Designing a minibinder against a fungal aminoglycoside phosphotransferase domain protein

The target, an aminoglycoside phosphotransferase domain-containing protein from Herpotrichiellaceae, possibly shown as a single domain: MCRTTQAKKIITSLKAIPLRPQYHMENSPKFGLRRPLDGLTYKFHLEGGDAKESVYVRSDSAVKMIFDRDFGWSIWDDPDLSASRTLLGRVWDVPVINQGDRPPEGVWVSRKADKSYVYILEYLE

The 65-residue starting binder: QGFLDEEDGEPSVNDAIAALRVMKKKGYSKRKLYLLVKLFIKSNNFSPKDKKKLLKAFKKIVKEP

The site spans target strands bearing Tyr42, Val107, Val109, Val118 and Ile120, and loops bearing Leu37, Trp92, Asp93 and Lys115. The binder has an N-terminal loop followed by two helices. Nothing here was tested at the bench: structures and changes in binding all come from computation. Each variant is made from, and compared with, the best design so far, and its substitutions carry forward only if it takes that place.

What does Leu39Phe do in the binder's second helix, where the leucine has no dependable contacts because the starting design lacks a settled binding mode? Predicted affinity increases, and this becomes the best design so far. Phe39 rests against target Trp92 and Val109, where its broad ring probably covers nonpolar surface better than leucine can.

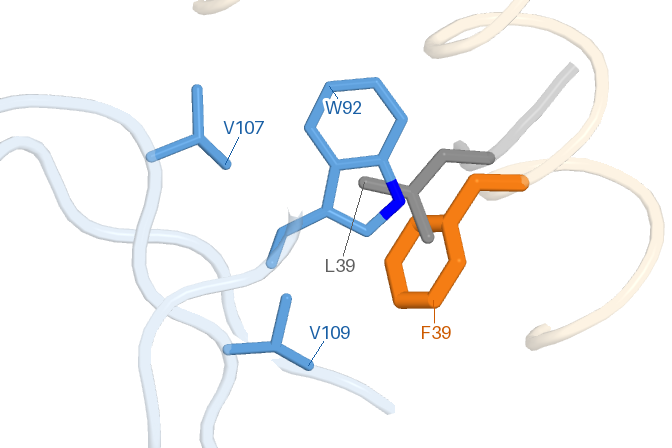
Leu39Phe beside target Trp92, Val107 and Val109, with the old side chain gray, the new one orange and target residues blue. Each close-up shows one of several predicted models, with close polar atoms joined by dashes; the text counts only contacts that most of the models share.

What follows from Phe3Leu, Pro11Asp and Phe40Ile, when Phe3 touches target Tyr42 and Arg58, Pro11 lies along target residues 115 to 117, and Phe40 meets target Val118? Predicted affinity is essentially unchanged. The binder shifts: Leu3 forms a backbone hydrogen bond to target Arg58, Asp11 only grazes target Leu37, and Ile40 keeps the old contact. Gains and losses may cancel.

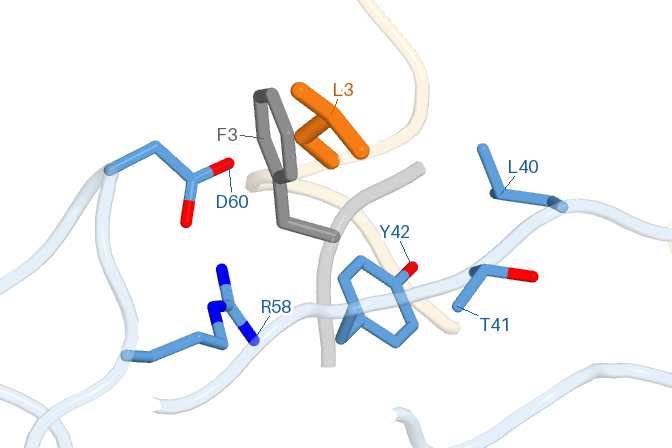
Phe3Leu near target Leu40, Tyr42 and Arg58, with the old binder superimposed on the new pose.

How does Phe39Thr fare, replacing the ring that lies on target Trp92 and Val109? Predicted affinity decreases, and the binder no longer docks reliably. Threonine is short and partly polar; like the original leucine, it probably cannot cover this patch.

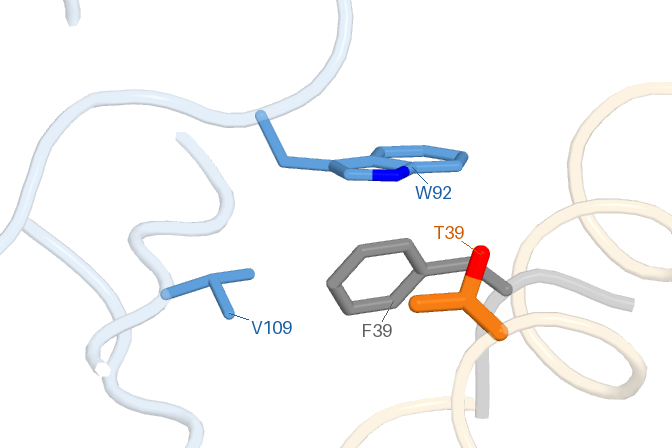
Phe39Thr with target Trp92 and Val109.

In the first helix, Met23 contacts target Val107 and Ile120, so what does Met23Tyr bring? It brings a decrease in predicted affinity, with no clear binding mode. A rigid aromatic ring may fit poorly against these two branched side chains.

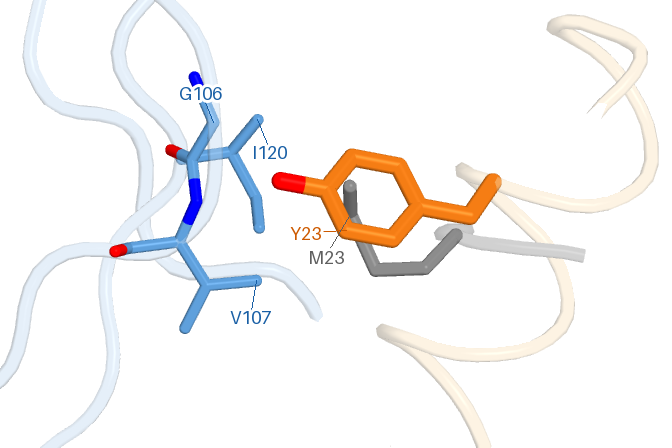
Met23Tyr with target Gly106, Val107 and Ile120.

What happens with Lys32Met and Leu35Arg in the second helix, where Lys32 forms a salt bridge with target Asp93 and Leu35 touches target Trp92? Predicted affinity increases greatly, giving a new best design so far. Met32 now lies on the tryptophan, while binder Arg35 touches it too and takes over the salt bridge. This arrangement plausibly covers the ring better while keeping the charge pair. However, the binder also shifts, bringing its Phe3 to target Arg111, Lys112 and Lys115, and neither substitution can be credited alone.

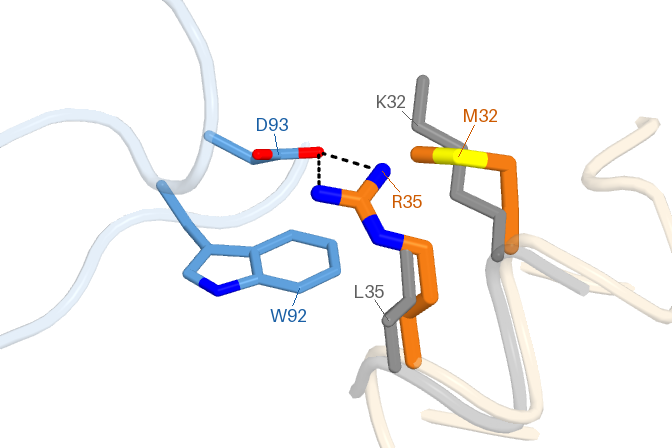
Lys32Met and Leu35Arg with target Trp92 and Asp93.

Asp5, in the binder's N-terminal loop, sits against target Tyr42; what is the effect of Asp5Glu? Predicted affinity decreases sharply. Glu5 gains a salt bridge with target Arg58, but binder Glu7 moves onto target Lys112 and Phe3 loses its recently gained contacts. The longer side chain appears to rearrange the loop, at a cost the new charge pair does not repay.

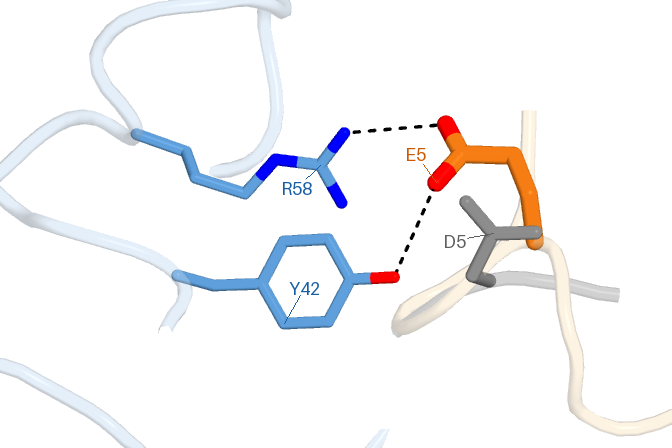
Asp5Glu with target Tyr42 and Arg58.

What about Pro11Ser, Met23Leu and Met32Arg, which replace residues touching target positions 115 to 117, Val107 and Ile120, and Trp92, respectively? The decrease in predicted affinity is large. Ser11 finds no lasting partner, Leu23 keeps methionine's contacts, and Arg32 leaves the tryptophan for a salt bridge with target Asp93. Lost packing at positions 11 and 32 may be responsible, though Phe3 also moves and the effects cannot be separated.

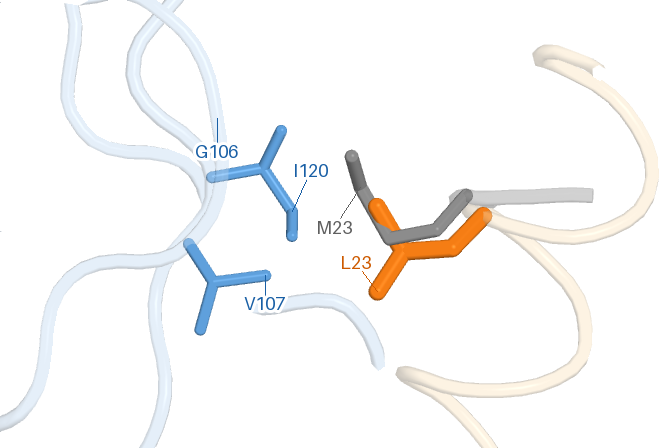
Met23Leu with target Gly106, Val107 and Ile120.

Binder Asp8 pairs with target Arg35 and hydrogen-bonds to target Tyr42 and Tyr119, Glu10 brushes target Lys115, and Val22 touches target Arg34 and Ile120; how do Asp8Gly, Glu10Asp and Val22Ala perform? Predicted affinity decreases steeply. Asp10 gains a salt bridge with target Lys115, but Gly8 holds nothing steadily and Ala22 hardly reaches the target. Removing a polar network and shrinking a hydrophobic side chain probably outweigh that gain.

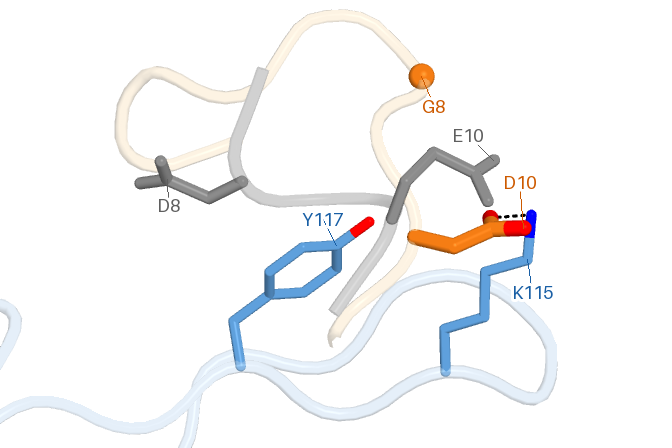
Asp8Gly and Glu10Asp near target Lys115 and Tyr117, with the old binder superimposed on the new pose.

What comes of Gly2Trp, Leu36Ala and Phe40Met, given that Gly2 makes backbone hydrogen bonds with target Leu87 and Arg111, Leu36 touches target Trp92 and Val107, and Phe40 touches target Val118? Predicted affinity decreases heavily, and no reliable complex emerges. Tryptophan may crowd the close backbone approach that glycine allows, and alanine may leave a hydrophobic gap, but neither is tested alone.

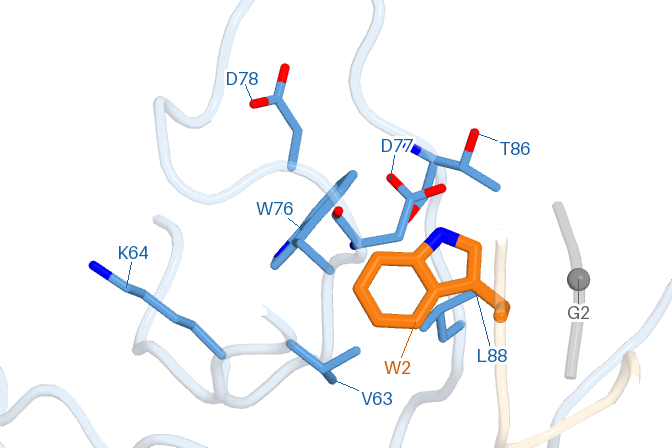
Gly2Trp near target Val63, Trp76 and Leu88, with the variant superimposed on the earlier design's pose.

Ser12 has no regular partner, Met23 lies on target Val107 and Ile120, and Phe40 on target Val118; where do Ser12Pro, Met23Leu and Phe40Leu lead? Predicted affinity increases, and all three pass into the best design so far. Pro12 meets target Lys115 and Tyr117, and both leucines keep their predecessors' contacts. The binder shifts, settling Phe3 against target Ile75 and Leu88. Proline often suits the start of a helix and here adds packing, which may help, although the gain belongs to the group.

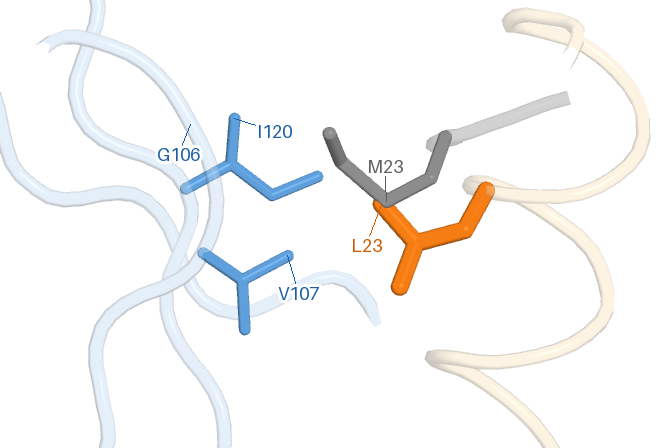
Met23Leu shown against target Gly106, Val107 and Ile120.

What results from Leu23Arg, Ser43Ala and Asn44Thr, when Leu23 touches target Val107 and Ile120, Ser43 hydrogen-bonds to target Ser116, and Asn44 to that serine's backbone? There is a large decrease in predicted affinity, and the docking becomes uncertain. Arginine brings charge to a nonpolar patch, alanine lacks the hydroxyl, and threonine is shorter than asparagine. Any of these could contribute.

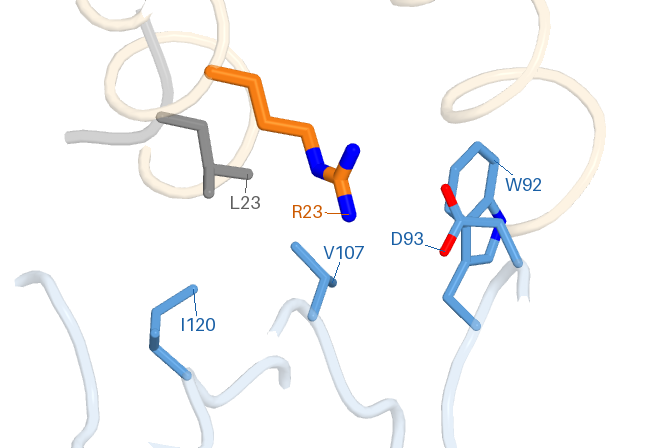
Leu23Arg with target Trp92, Asp93, Val107 and Ile120.

Phe3 now nestles among target Leu33, Tyr42, Ile75, Leu88, Ser110 and Tyr119, while Leu36 touches target Trp92; what do Phe3Leu and Leu36Tyr do? Predicted affinity decreases markedly, with no dependable binding mode left. Leucine was tolerated at position 3 earlier, but the loop then sat elsewhere. It may underfill this pocket, or tyrosine may crowd the tryptophan.

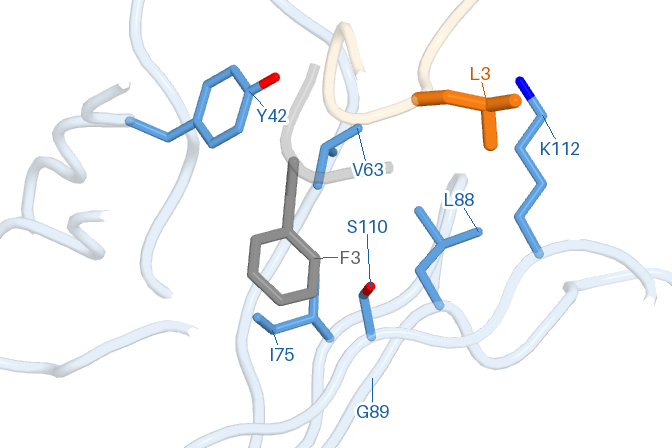
Phe3Leu near target Tyr42, Ile75 and Leu88, with the variant superimposed on the earlier design's pose.

How does the design respond to Leu4Tyr and Glu7Ile, where Leu4 touches target Ser110, and Glu7 lies on target Tyr117 and hydrogen-bonds to target Tyr119? Its predicted affinity decreases. Tyr4 meets target Tyr42, Ile7 moves to target Arg35 and Leu37, and binder Glu10 loses its backbone hydrogen bond to target Tyr117. Isoleucine's side chain cannot hydrogen-bond, so a loosened loop is a plausible cause.

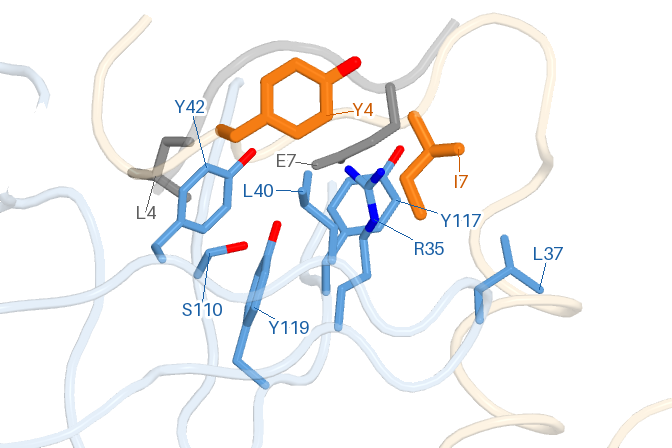
Leu4Tyr and Glu7Ile among target Arg35, Leu37, Tyr42, Ser110, Tyr117 and Tyr119.

What does Leu4Met do to a position whose one partner is target Ser110? Predicted affinity holds about level. Met4 only skims target Tyr42 and Lys112, suggesting that leucine's contact matters little.

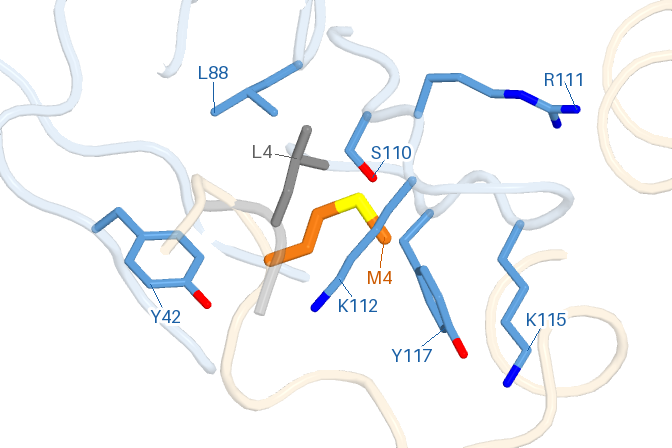
Leu4Met with target Tyr42, Ser110 and Lys112.

And Leu23Phe, at the contact with target Val107 and Ile120? Predicted affinity decreases. Phe23 touches the same two residues, so the contacts alone do not explain the loss. Together with the tyrosine result, it suggests that aliphatic side chains fit here better than rings.

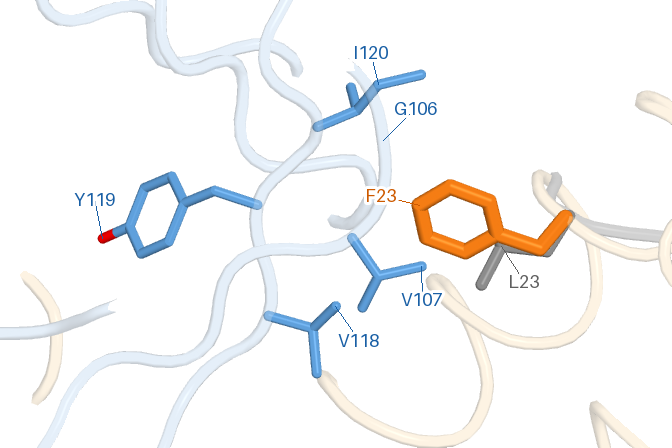
Leu23Phe with target Val107, Val118 and Ile120.

Leu4 touches target Ser110, while Glu10 lies on target Leu37 and bonds through its backbone to target Tyr117; what is the effect of Leu4Phe with Glu10Asp? Predicted affinity hardly moves. Phe4 has no persistent contact, and Asp10 keeps both interactions despite approaching the like-charged target Asp38. A backbone hydrogen bond can readily survive a change of side chain.

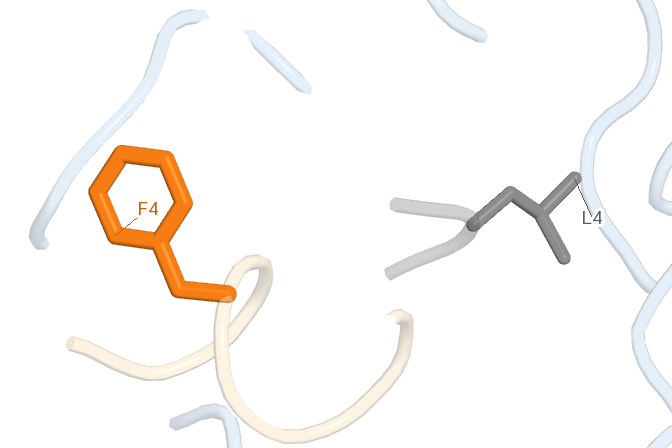
Leu4Phe, with the old binder superimposed on the new pose and no target residue close enough to draw.

How does Leu4Phe fare alone, again replacing the leucine at target Ser110? No appreciable change in affinity is predicted. This time Phe4 touches target Tyr42, Ser110 and Tyr119, but binder Phe3 loses its contact with the last of these. The two rings may simply trade surface.

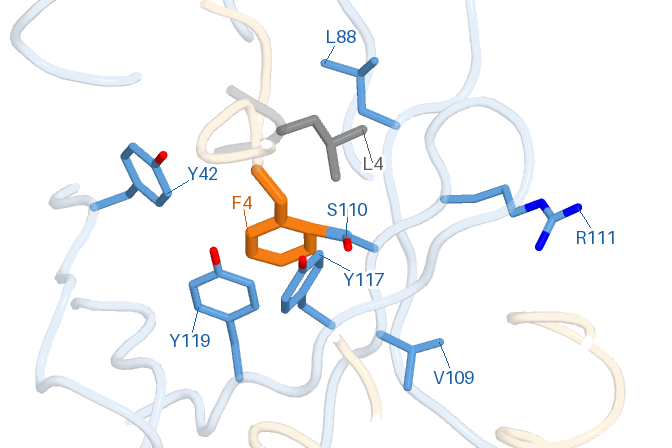
Leu4Phe with target Tyr42, Ser110 and Tyr119.

What happens with Asp5Gly, Glu10Gln and Ala18Glu, when Asp5 now only grazes target Tyr42 and Arg58, Glu10 engages target Leu37 and Tyr117, and Ala18 touches target Leu37? Predicted affinity stays about the same. Gly5 remains marginal, Gln10 keeps glutamate's interactions, and Glu18 extends to target Pro36, while binder Glu7 loses its hydrogen bond to target Tyr119. In this arrangement, neither that bond nor the charges at positions 5 and 10 appear essential.

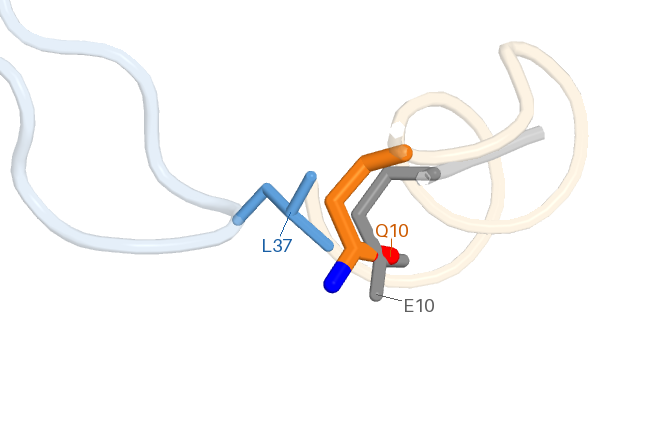
Glu10Gln with target Leu37.

What does Leu4Gln do, putting a polar side chain where leucine meets target Ser110? It leaves predicted affinity much as it was. Gln4 hydrogen-bonds to the backbone of target Leu88 and Arg111 and touches target Ser110 and Lys112. These bonds may only replace ones otherwise made with water.

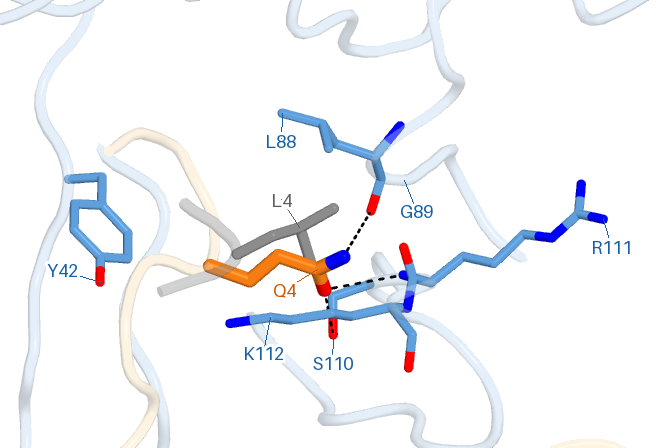
Leu4Gln with target Leu88, Ser110, Arg111 and Lys112.

The best design overall carries Ser12Pro, Met23Leu, Lys32Met, Leu35Arg, Leu39Phe and Phe40Leu. It has a well-defined modelled interface and far higher predicted affinity than the start.

Its sequence: QGFLDEEDGEPPVNDAIAALRVLKKKGYSKRMLYRLVKFLIKSNNFSPKDKKKLLKAFKKIVKEP

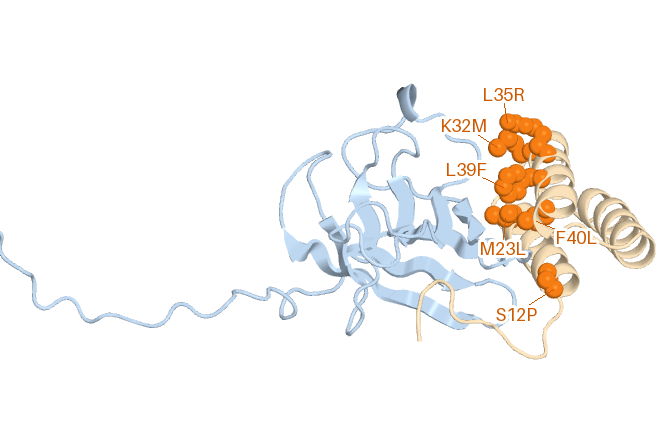
The whole final complex, with the target pale blue, the binder pale orange and side chains that differ from the start as orange spheres.

The predictions favor a binder that surrounds target Trp92 with nonpolar surface: an aromatic ring at binder position 39, which also reaches target Val109, supported by Met32 and Leu36, with binder Arg35 touching the tryptophan and pairing with target Asp93. They favor leucine or methionine at position 23 against target Val107 and Ile120, and a hydrophobic residue at position 40 against target Val118. Around this core, the preferred design places Phe3 by target Ile75 and Leu88, Pro12 on target Lys115 and Tyr117, and hydrogen-bonding Ser43 and Asn44 at target Ser116, though these were changed only in groups.

Binder positions 4 and 10 tolerate several side chains without predicted gain. The predictions argue against threonine or leucine at 39, aromatic rings at 23 and glutamate at 5. Less certainly, they discourage arginine at 23 or 32, alanine or tyrosine at 36, bulk at 2, and stripping the acidic side chains from 7 and 8. On this target, an added salt bridge or hydrogen bond is not by itself enough to raise predicted affinity.